The binder in this run, an antibody Fv, covered a largely helical patch on a DUF2922 domain-containing protein from Eubacteriales. The patch presents histidines, a tyrosine and asparagines, with loops alongside and positively charged side chains around its rim.

Target sequence: MKLWIKTYVGDKITNSIVLSKKGVSRDVFDEMLKEAVDAFDLSTPVVLSQHFHHFANYNSVKFLPRDFVEPVDFDKLVVENVKED

Starting heavy and light chains: VH: DVQLQESGPSLVKPSQTLSLTCSVTGDSSNILNWSWIRKFPGNRLEYMGFVDQDGETEYNPSLKSRISITRDTSKNQYYLDLNSVTTEDTATYYCANGSLEYWGQGTLVTVSA VL: DIVLTQSPATLSVTPGNSVSLSCRASQSVDDYLHWYQQKSHESPRLLIKYASQSLSGIPSRFSGSGSGTDFTLSINSVETEDFGMYFCQQDLGSLSTFGGGTKLEIK

Folding the sequences together gives this model.
């Protein structure tokens, strides 16, 4: 699974990372998300089952400031499943 | 592109199990979840549930004691079993991907004595 | 359970006129609201995703608006091929639900 993980302020990307790992499970998703937010110097958002289900259905999911325990300075964090070469 | 096609019996007797197959052809490499939806007479749509890549499922609570959605990844096929059917289960049944962008043609299943 | 209520149930229109179809959610679904068209003897067709996002291959006369609980599908200058059923669908929760549909028919 190859993920493009970004934060936005308005239309501007403020953080960006591309990660690749084998597998497509919820555990792999959680691990990749944690790696990305660690790289952005952010806490991990609260991930509910509907976040992962939406990601699995649409190859994309967003996390809003309300999904983070600590205040954040971006409008959304987007996890996008991109097609591997 | 991806194509989906439902197959199975068009007539099922009450109290029996309705069993349908969704066959998927084309490029489905970026599709993770697979869904079943039905349309009743009178144009009401009902989302039935999905199966994911790990074989995990989530079902409509109104069906959860009667429904089973399974997969065979080697055949690229997805299955719907609905137990203990009544005439109220008469509907057109569709398979679709998780985002409901790609749909099969639909198959009408009539439950009648 | 998130209930989607569509109104009107039937909408009669002369081709060339514009229409708006309503979908109201029983609780906020943010922008996780999608619109479908289903013509006779066809499968549903996705028209608008995430309340207002257009899709490749969908005529520009279709547009969506709203967020939270109140959503609208607008069709500018209805064409004869547009007659059929229109459904809204939400997927904020674990499971999707559909509205009861609006039938668009020729006046």
């Amino acid at each position: 699974m190859k993920l493009w993980i970004k934060t936005y302020v308005g239309d501007k990307i403020t953080n960006s990372i591309v990660l690749s790992k084998k597998g497509v499970s919820r555990d792999v998703f959680d691990e990749m998300l944690k790696e990305a937010v660690d790289a952005f110097d952010l806490s991990t958002p609260v991930v509910l089952s509907q976040h992962f289900h939406h990601f699995a259905n649409y190859n994309s999911v967003k996390f809003l400031p309300r999904d983070f325990v600590e205040p954040v300075d971006f409008d959304k964090l987007v996890v996008e499943n991109v097609k591997e070469d | 592109d991806v194509q989906l096609q439902e197959s199975g019996p068009s007539l099922v007797k009450p109290s029996q199990t309705l069993s349908l197959t969704c066959s998927v052809t084309g490029d489905s490499s970026n599709i993770l979840n697979w869904s079943w939806i039905r349309k009743f007479p009178g144009n009401r749509l009902e989302y039935m549930g999905f199966v994911d890549q790990d074989g995990e499922t989530e079902y409509n609570p109104s069906l959860k004691s009667r429904i089973s959605i399974t997969r065979d990844t080697s055949k690229n096929q997805y299955y719907l079993d609905l137990n203990s059917v009544t005439t109220e289960d008469t509907a057109t049944y569709y398979c679709a991907n998780g985002s409901l962008e790609y749909w099969g043609q639909g198959t009408l299943v009539t439950v009648s004595a | 359970d998130i209930v989607l209520t569509q109104s009107p149930a039937t909408l009669s229109v002369t081709p060339g006129n514009s229409v708006s179809l309503s979908c109201r959610a029983s609780q906020s679904v943010d922008d996780y609201l999608h619109w479908y068209q289903q013509k006779s003897h066809e499968s549903p067709r996705l028209l608008i995703k995430y309340a207002s996002q257009s899709l490749s291959g969908i005529p520009s006369r279709f547009s969506g608006s709203g967020s939270g609980t109140d959503f609208t599908l607008s069709i500018n200058s209805v064409e004869t091929e547009d007659f059929g059923m229109y459904f809204c669908q939400q997927d904020l929760g674990s499971l999707s639900t559909f509205g009861g549909g609006t039938k668009l028919e020729i006046k």

Nothing here was measured, and every structure and outcome is a computed prediction. Numbering is sequential along each chain. Binder residues are labelled heavy or light, and unlabelled residues belong to the target.

At the start, the heavy chain lay over V24, S25, H53, A56 and N57, reaching out to N59 and K83. The light chain met H54 and Y58, while light D30 and light D31 formed salt bridges with R66 and K62.

## Variant 1: heavy Q53V

Heavy Q53V, in CDR-H2, left predicted affinity essentially unchanged. The glutamine had rested against V24, and valine touched both V24 and F52, while heavy D54 gained a hydrogen bond to the R26 backbone. A nonpolar side chain suits such neighbours, but the added contacts brought no clear benefit, so the starting design stayed.

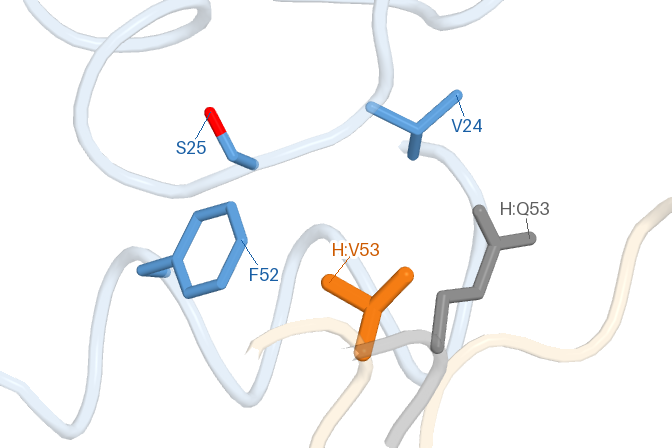
Heavy Q53V beside V24, S25 and F52, with the old side chain in gray, the new one in orange and target residues in blue. Dashes in these pictures mark polar contacts in a single prediction; the description keeps to bonds found in a majority of the models.

## Variant 2: heavy G98T/light Y50T

The combination heavy G98T/light Y50T had a negative predicted effect, and the model could not place the antibody with confidence. Heavy G98 in CDR-H3 had only grazed N57, whereas light Y50 in CDR-L2 had lain against H54 and Y58 and hydrogen-bonded to H54. Crowding at the glycine or loss of the aromatic ring could be responsible. Neither mutation was kept.

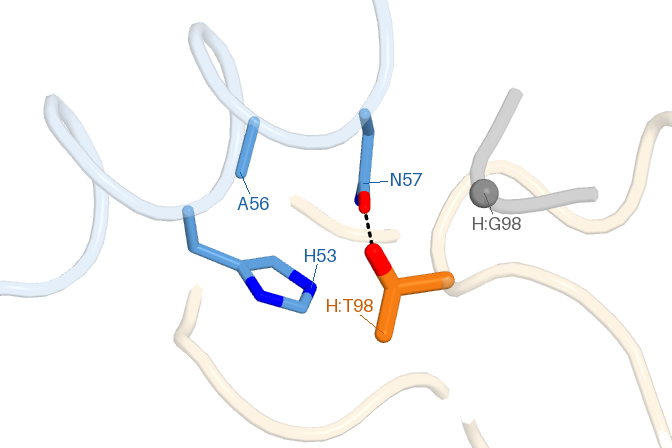
Heavy G98T with the target's H53, A56 and N57.

## Variant 3: heavy N30R

With heavy N30R, in CDR-H1, the modelled interaction got stronger. Arginine preserved the asparagine's backbone hydrogen bond to N59, lay along N59 and K83, and bonded to the backbone of N81 and V82. Its length and hydrogen-bond donors probably let it reach carbonyls that asparagine could not.

Heavy D27 lost its salt bridge with K83, and heavy D54 gained a bond to the R26 backbone. This became the best design so far.

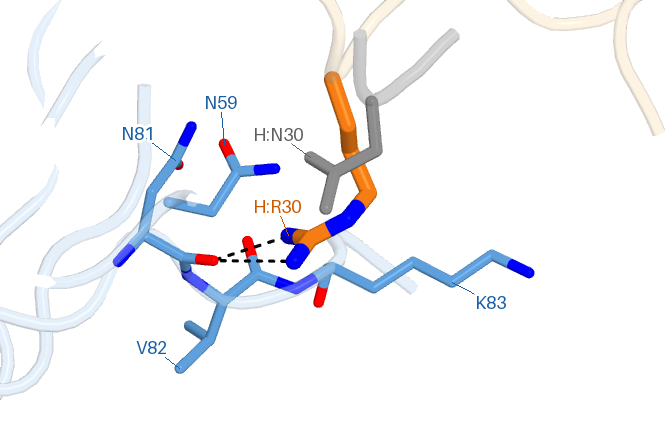
Heavy N30R next to N59, N81, V82 and K83.

## Variant 4: heavy Q53V with heavy R30

Heavy Q53V, now added on top of heavy N30R, raised predicted affinity. In this setting the glutamine had touched V24 and F52 and hydrogen-bonded to the V24 backbone. Valine gave up that bond but stayed against both side chains, plausibly a better match for a nonpolar spot. The contacts do not explain why it helped only this time. It joined heavy N30R in the best design so far.

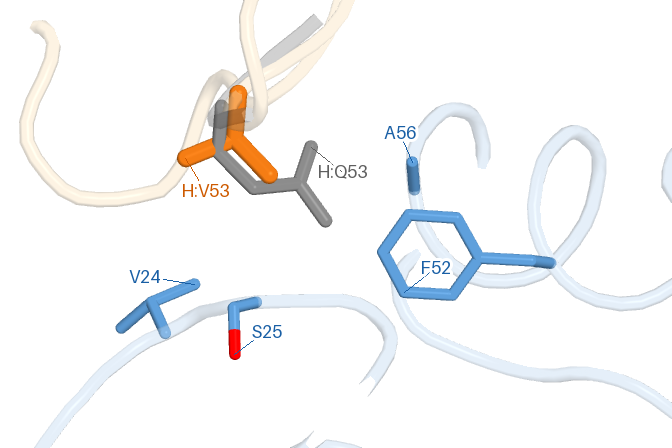
Heavy Q53V among V24, S25, F52 and A56.

## Variant 5: heavy F50L

Heavy F50L, in CDR-H2, made a much poorer predicted binder and was dropped. The phenylalanine had pressed against H53, but leucine found no lasting contact with the target. In CDR-L3, light L92 and light G93 lost their backbone bonds to H54, and light S94 left H53. New contacts from heavy S99 to N57 and light Y50 to H54 did not compensate. The flat ring may hold H53 where both chains can engage that helix.

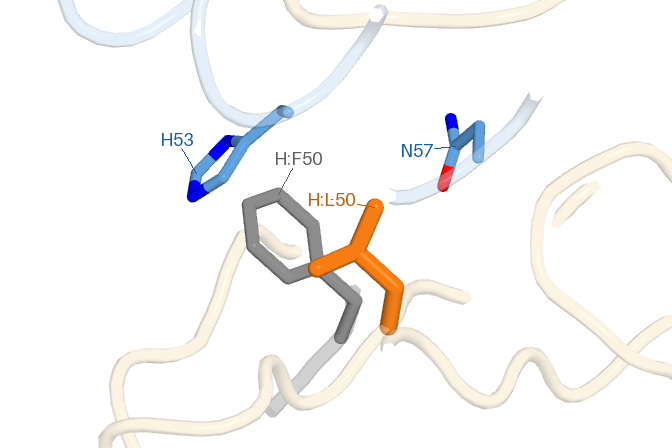
Heavy F50L near H53 and N57.

## Variant 6: heavy S99V

Predicted affinity fell sharply with heavy S99V, in CDR-H3. Serine had nestled against N57 and Y58, while valine made only a backbone-to-backbone hydrogen bond with N57. Heavy N33 picked up A56, but the same CDR-L3 contacts with H53 and H54 vanished. A branched side chain may fit badly here and shift the whole antibody. Serine stayed.

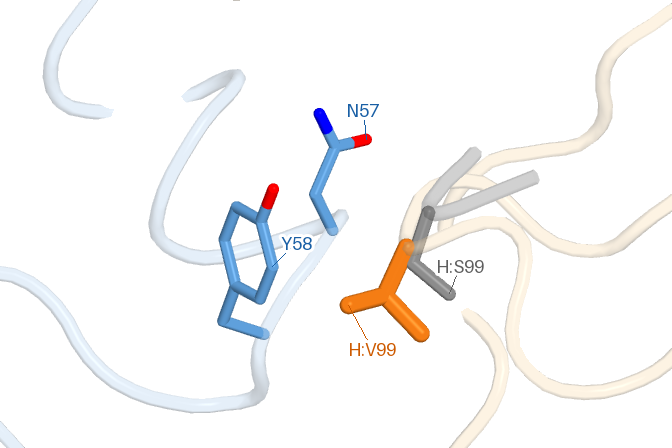
Heavy S99V alongside N57 and Y58.

## Variant 7: light G93N

Light G93N, in CDR-L3, was neutral in the prediction. Glycine's backbone hydrogen bond to H54 disappeared, and asparagine merely brushed Q50, H53 and H54. That bond seems dispensable by itself, but with nothing gained, the mutation was not adopted.

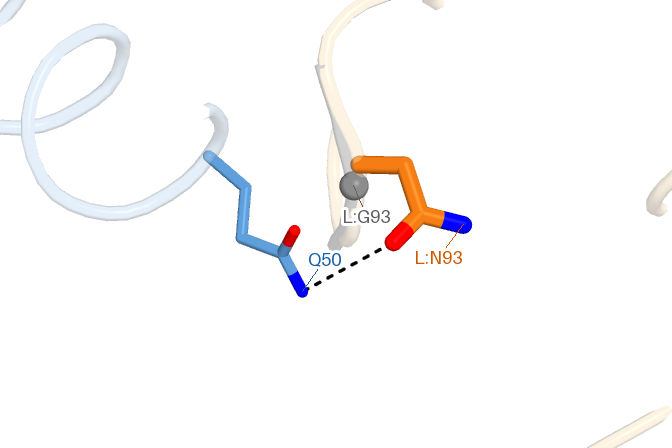
Light G93N close to the target's Q50.

## Variant 8: heavy F50Q

The modelled interaction weakened with heavy F50Q. Glutamine still touched H53 and added hydrogen bonds to H53 and N57, and heavy N33 gained contact with A56. However, light G93 lost its bond to H54 and light S94 came off H53. As with leucine, removing the ring disturbed CDR-L3, and polar bonds apparently could not replace its shape. Phenylalanine was retained.

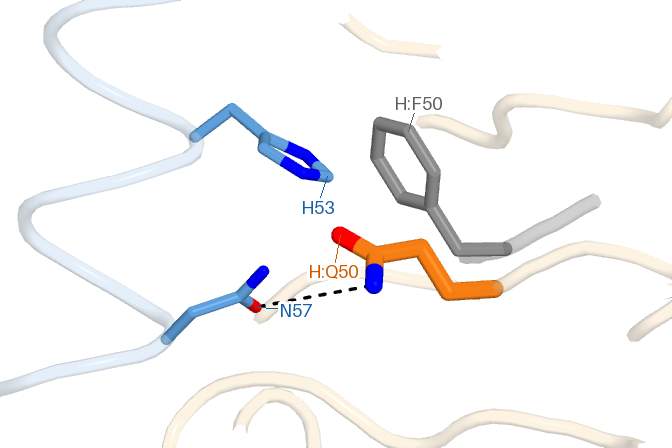
Heavy F50Q with H53 and N57.

## Variant 9: heavy F50L/light Y50W

Heavy F50L/light Y50W gave a poorer predicted binder and was set aside. Leucine scarcely reached H53, while tryptophan sat against Y58 as tyrosine had. Heavy N33 and heavy D52 formed hydrogen bonds with H53, but the light G93 and light S94 contacts were lost again. The setback was milder than with heavy F50L alone, suggesting that tryptophan offset part of it.

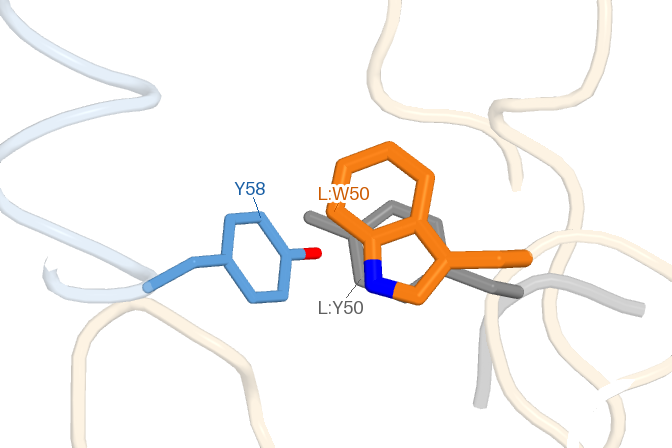
Light Y50W beside Y58.

## Variant 10: heavy R30L

For heavy R30L, the predicted effect was negative. Leucine kept the backbone bond to N59 and the contact with K83, but no longer lay along N59 or bonded to the N81 backbone. Light S94 also left H53. Arginine's reach and polar tip appear to matter, and it remained in place.

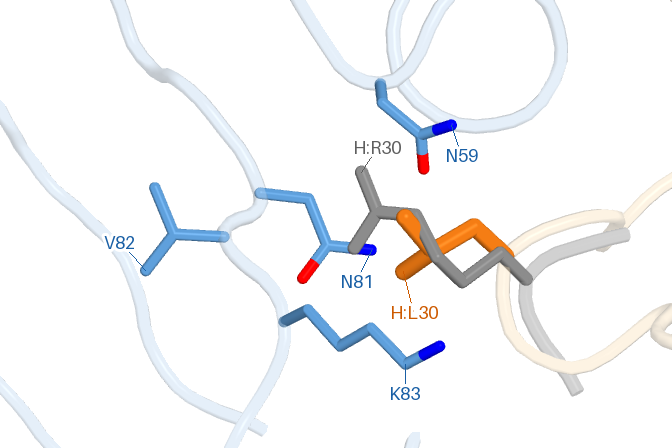
Heavy R30L facing N59, N81, V82 and K83.

## Variant 11: heavy L32D

Heavy L32D, in CDR-H1, lowered predicted affinity. Leucine had covered V24 and A56, whereas aspartate only skimmed A56 and N57. Heavy I31 took up contacts with V24, F55 and A56, while heavy R30 lost its N59 bond and K83 contact, and light D91 its bond to H54. A short, charged side chain is probably ill suited to this nonpolar surface, and it was not carried forward.

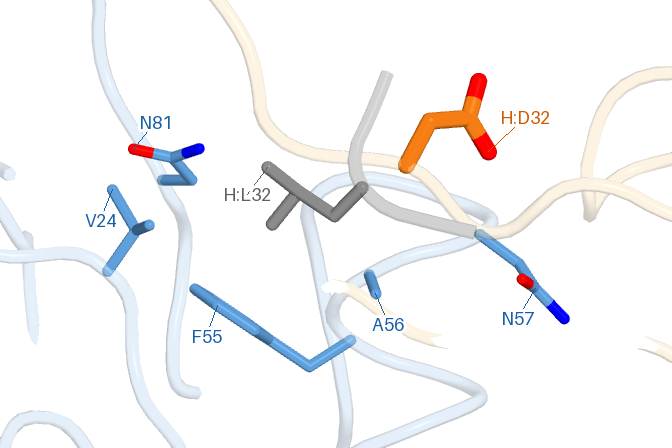
Heavy L32D with V24, F55, A56, N57 and N81.

## Variant 12: light D91G

Light D91G, in CDR-L3, weakened the modelled interaction. Glycine retained the backbone bond to H54 but lost aspartate's hydrogen bond and side-chain contact with Y58. Also gone were the light H34 bond to Y58, the light L92 bond to H54 and the light D30 salt bridge with R66, although heavy N33 and heavy S99 gained contacts around N57. The aspartate, which stayed, likely helps organize the light chain around Y58.

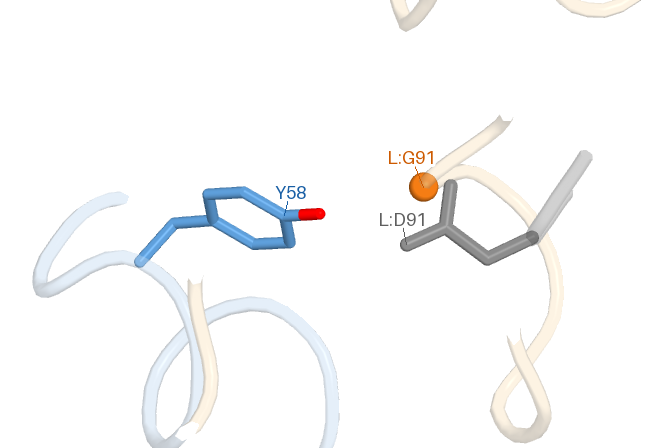
Light D91G next to Y58.

## Variant 13: heavy S99P

Heavy S99P left the predicted interaction about as strong as before and was not taken up. Proline touched N59 in place of N57 and Y58, and heavy L100 formed a backbone bond with N57. Heavy R30 traded N59 for the V82 backbone, heavy N33 met A56, and light L92 lost its bond to H54. The interface seems able to rearrange around proline, so the trouble with valine may have been its particular shape.

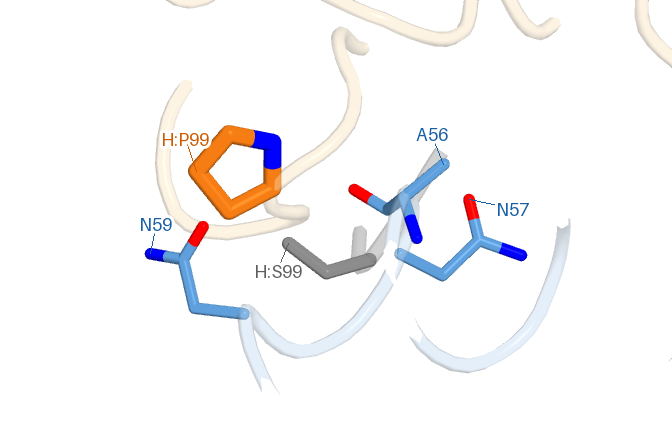
Heavy S99P with A56, N57 and N59, the old binder overlaid on the new pose.

## Variant 14: heavy R30A/heavy S99D

Heavy R30A/heavy S99D had a strongly negative predicted effect, with no reliable binding position emerging. Alanine lacks the reach that took arginine to N81 and K83, and aspartate puts a charge where serine had met N57 and Y58. Either could have contributed, and both were discarded.

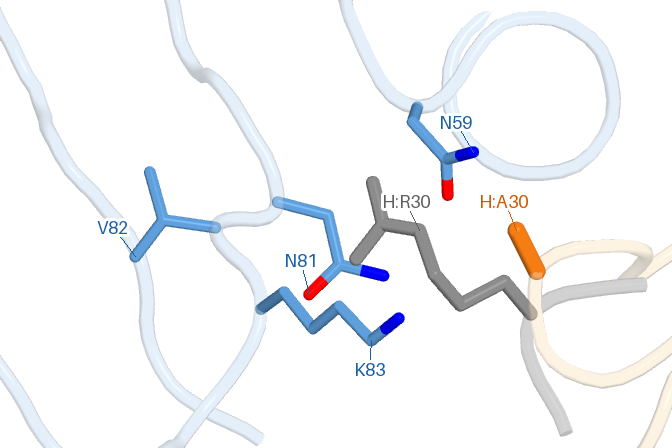
Heavy R30A near N59, N81, V82 and K83.

## Variant 15: heavy L32Y/light Y50W

Heavy L32Y/light Y50W produced a better predicted binder. The heavy-chain tyrosine kept leucine's contacts with V24 and A56 and added a hydrogen bond to N81, as befits a nonpolar ring with a polar tip. The light-chain tryptophan stayed against Y58, offering a broader aromatic face, and light S94 gained a bond to S49. The credit cannot be divided between the mutations, and both entered the best design so far.

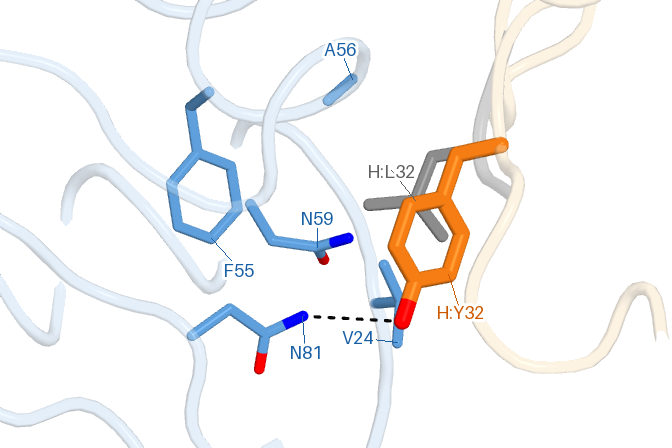
Heavy L32Y among V24, F55, A56, N59 and N81.

## Variant 16: light L55M/light G93T

Predicted affinity dropped with light L55M/light G93T, and neither was kept. Light position 55, in CDR-L2, had no persistent target contact with either side chain. Threonine lost glycine's backbone bond to H54, and light S94 lost its bond to S49. Since asparagine had shed the H54 bond harmlessly, threonine's branching or an indirect effect of methionine may be the cause.

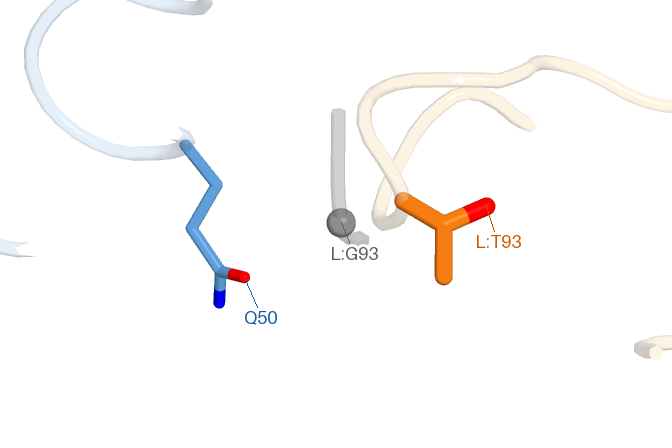
Light G93T near the target's Q50.

## What the predictions favor

The best design overall came from variant 15 and carried heavy N30R/L32Y/Q53V and light Y50W. It was a far better predicted binder than the start, with a confidently modelled interface.

Final heavy and light chains: VH: DVQLQESGPSLVKPSQTLSLTCSVTGDSSRIYNWSWIRKFPGNRLEYMGFVDVDGETEYNPSLKSRISITRDTSKNQYYLDLNSVTTEDTATYYCANGSLEYWGQGTLVTVSA VL: DIVLTQSPATLSVTPGNSVSLSCRASQSVDDYLHWYQQKSHESPRLLIKWASQSLSGIPSRFSGSGSGTDFTLSINSVETEDFGMYFCQQDLGSLSTFGGGTKLEIK

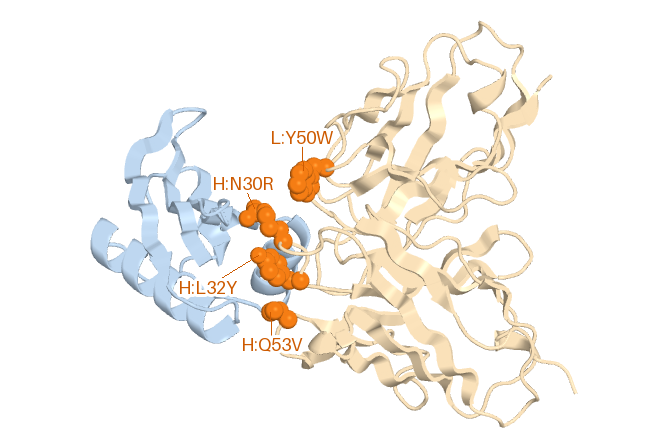
The whole final complex, with the target in pale blue, the binder in pale orange and side chains that differ from the start as orange spheres.

The predictions favor a binder that holds the helical stretch from H53 to Y58 with both chains. That means phenylalanine at heavy 50 against H53, and an aromatic at light 50 and aspartate at light 91 around Y58. Toward the edge, they favor arginine at heavy 30 reaching the N81 backbone, valine at heavy 53 against V24 and F52, and a large side chain such as tyrosine at heavy 32 covering V24 and A56. The salt bridges from light D30 and light D31 persisted in the final design, though neither position was varied.

They argue against removing the ring at heavy 50, shortening heavy 30, placing aspartate at heavy 32 or stripping the side chain from light 91. Heavy 99 tolerated serine or proline but not valine. Extra hydrogen bonds alone were no guarantee of stronger predicted binding, particularly when CDR-L3 lost contact with H53 and H54 in exchange.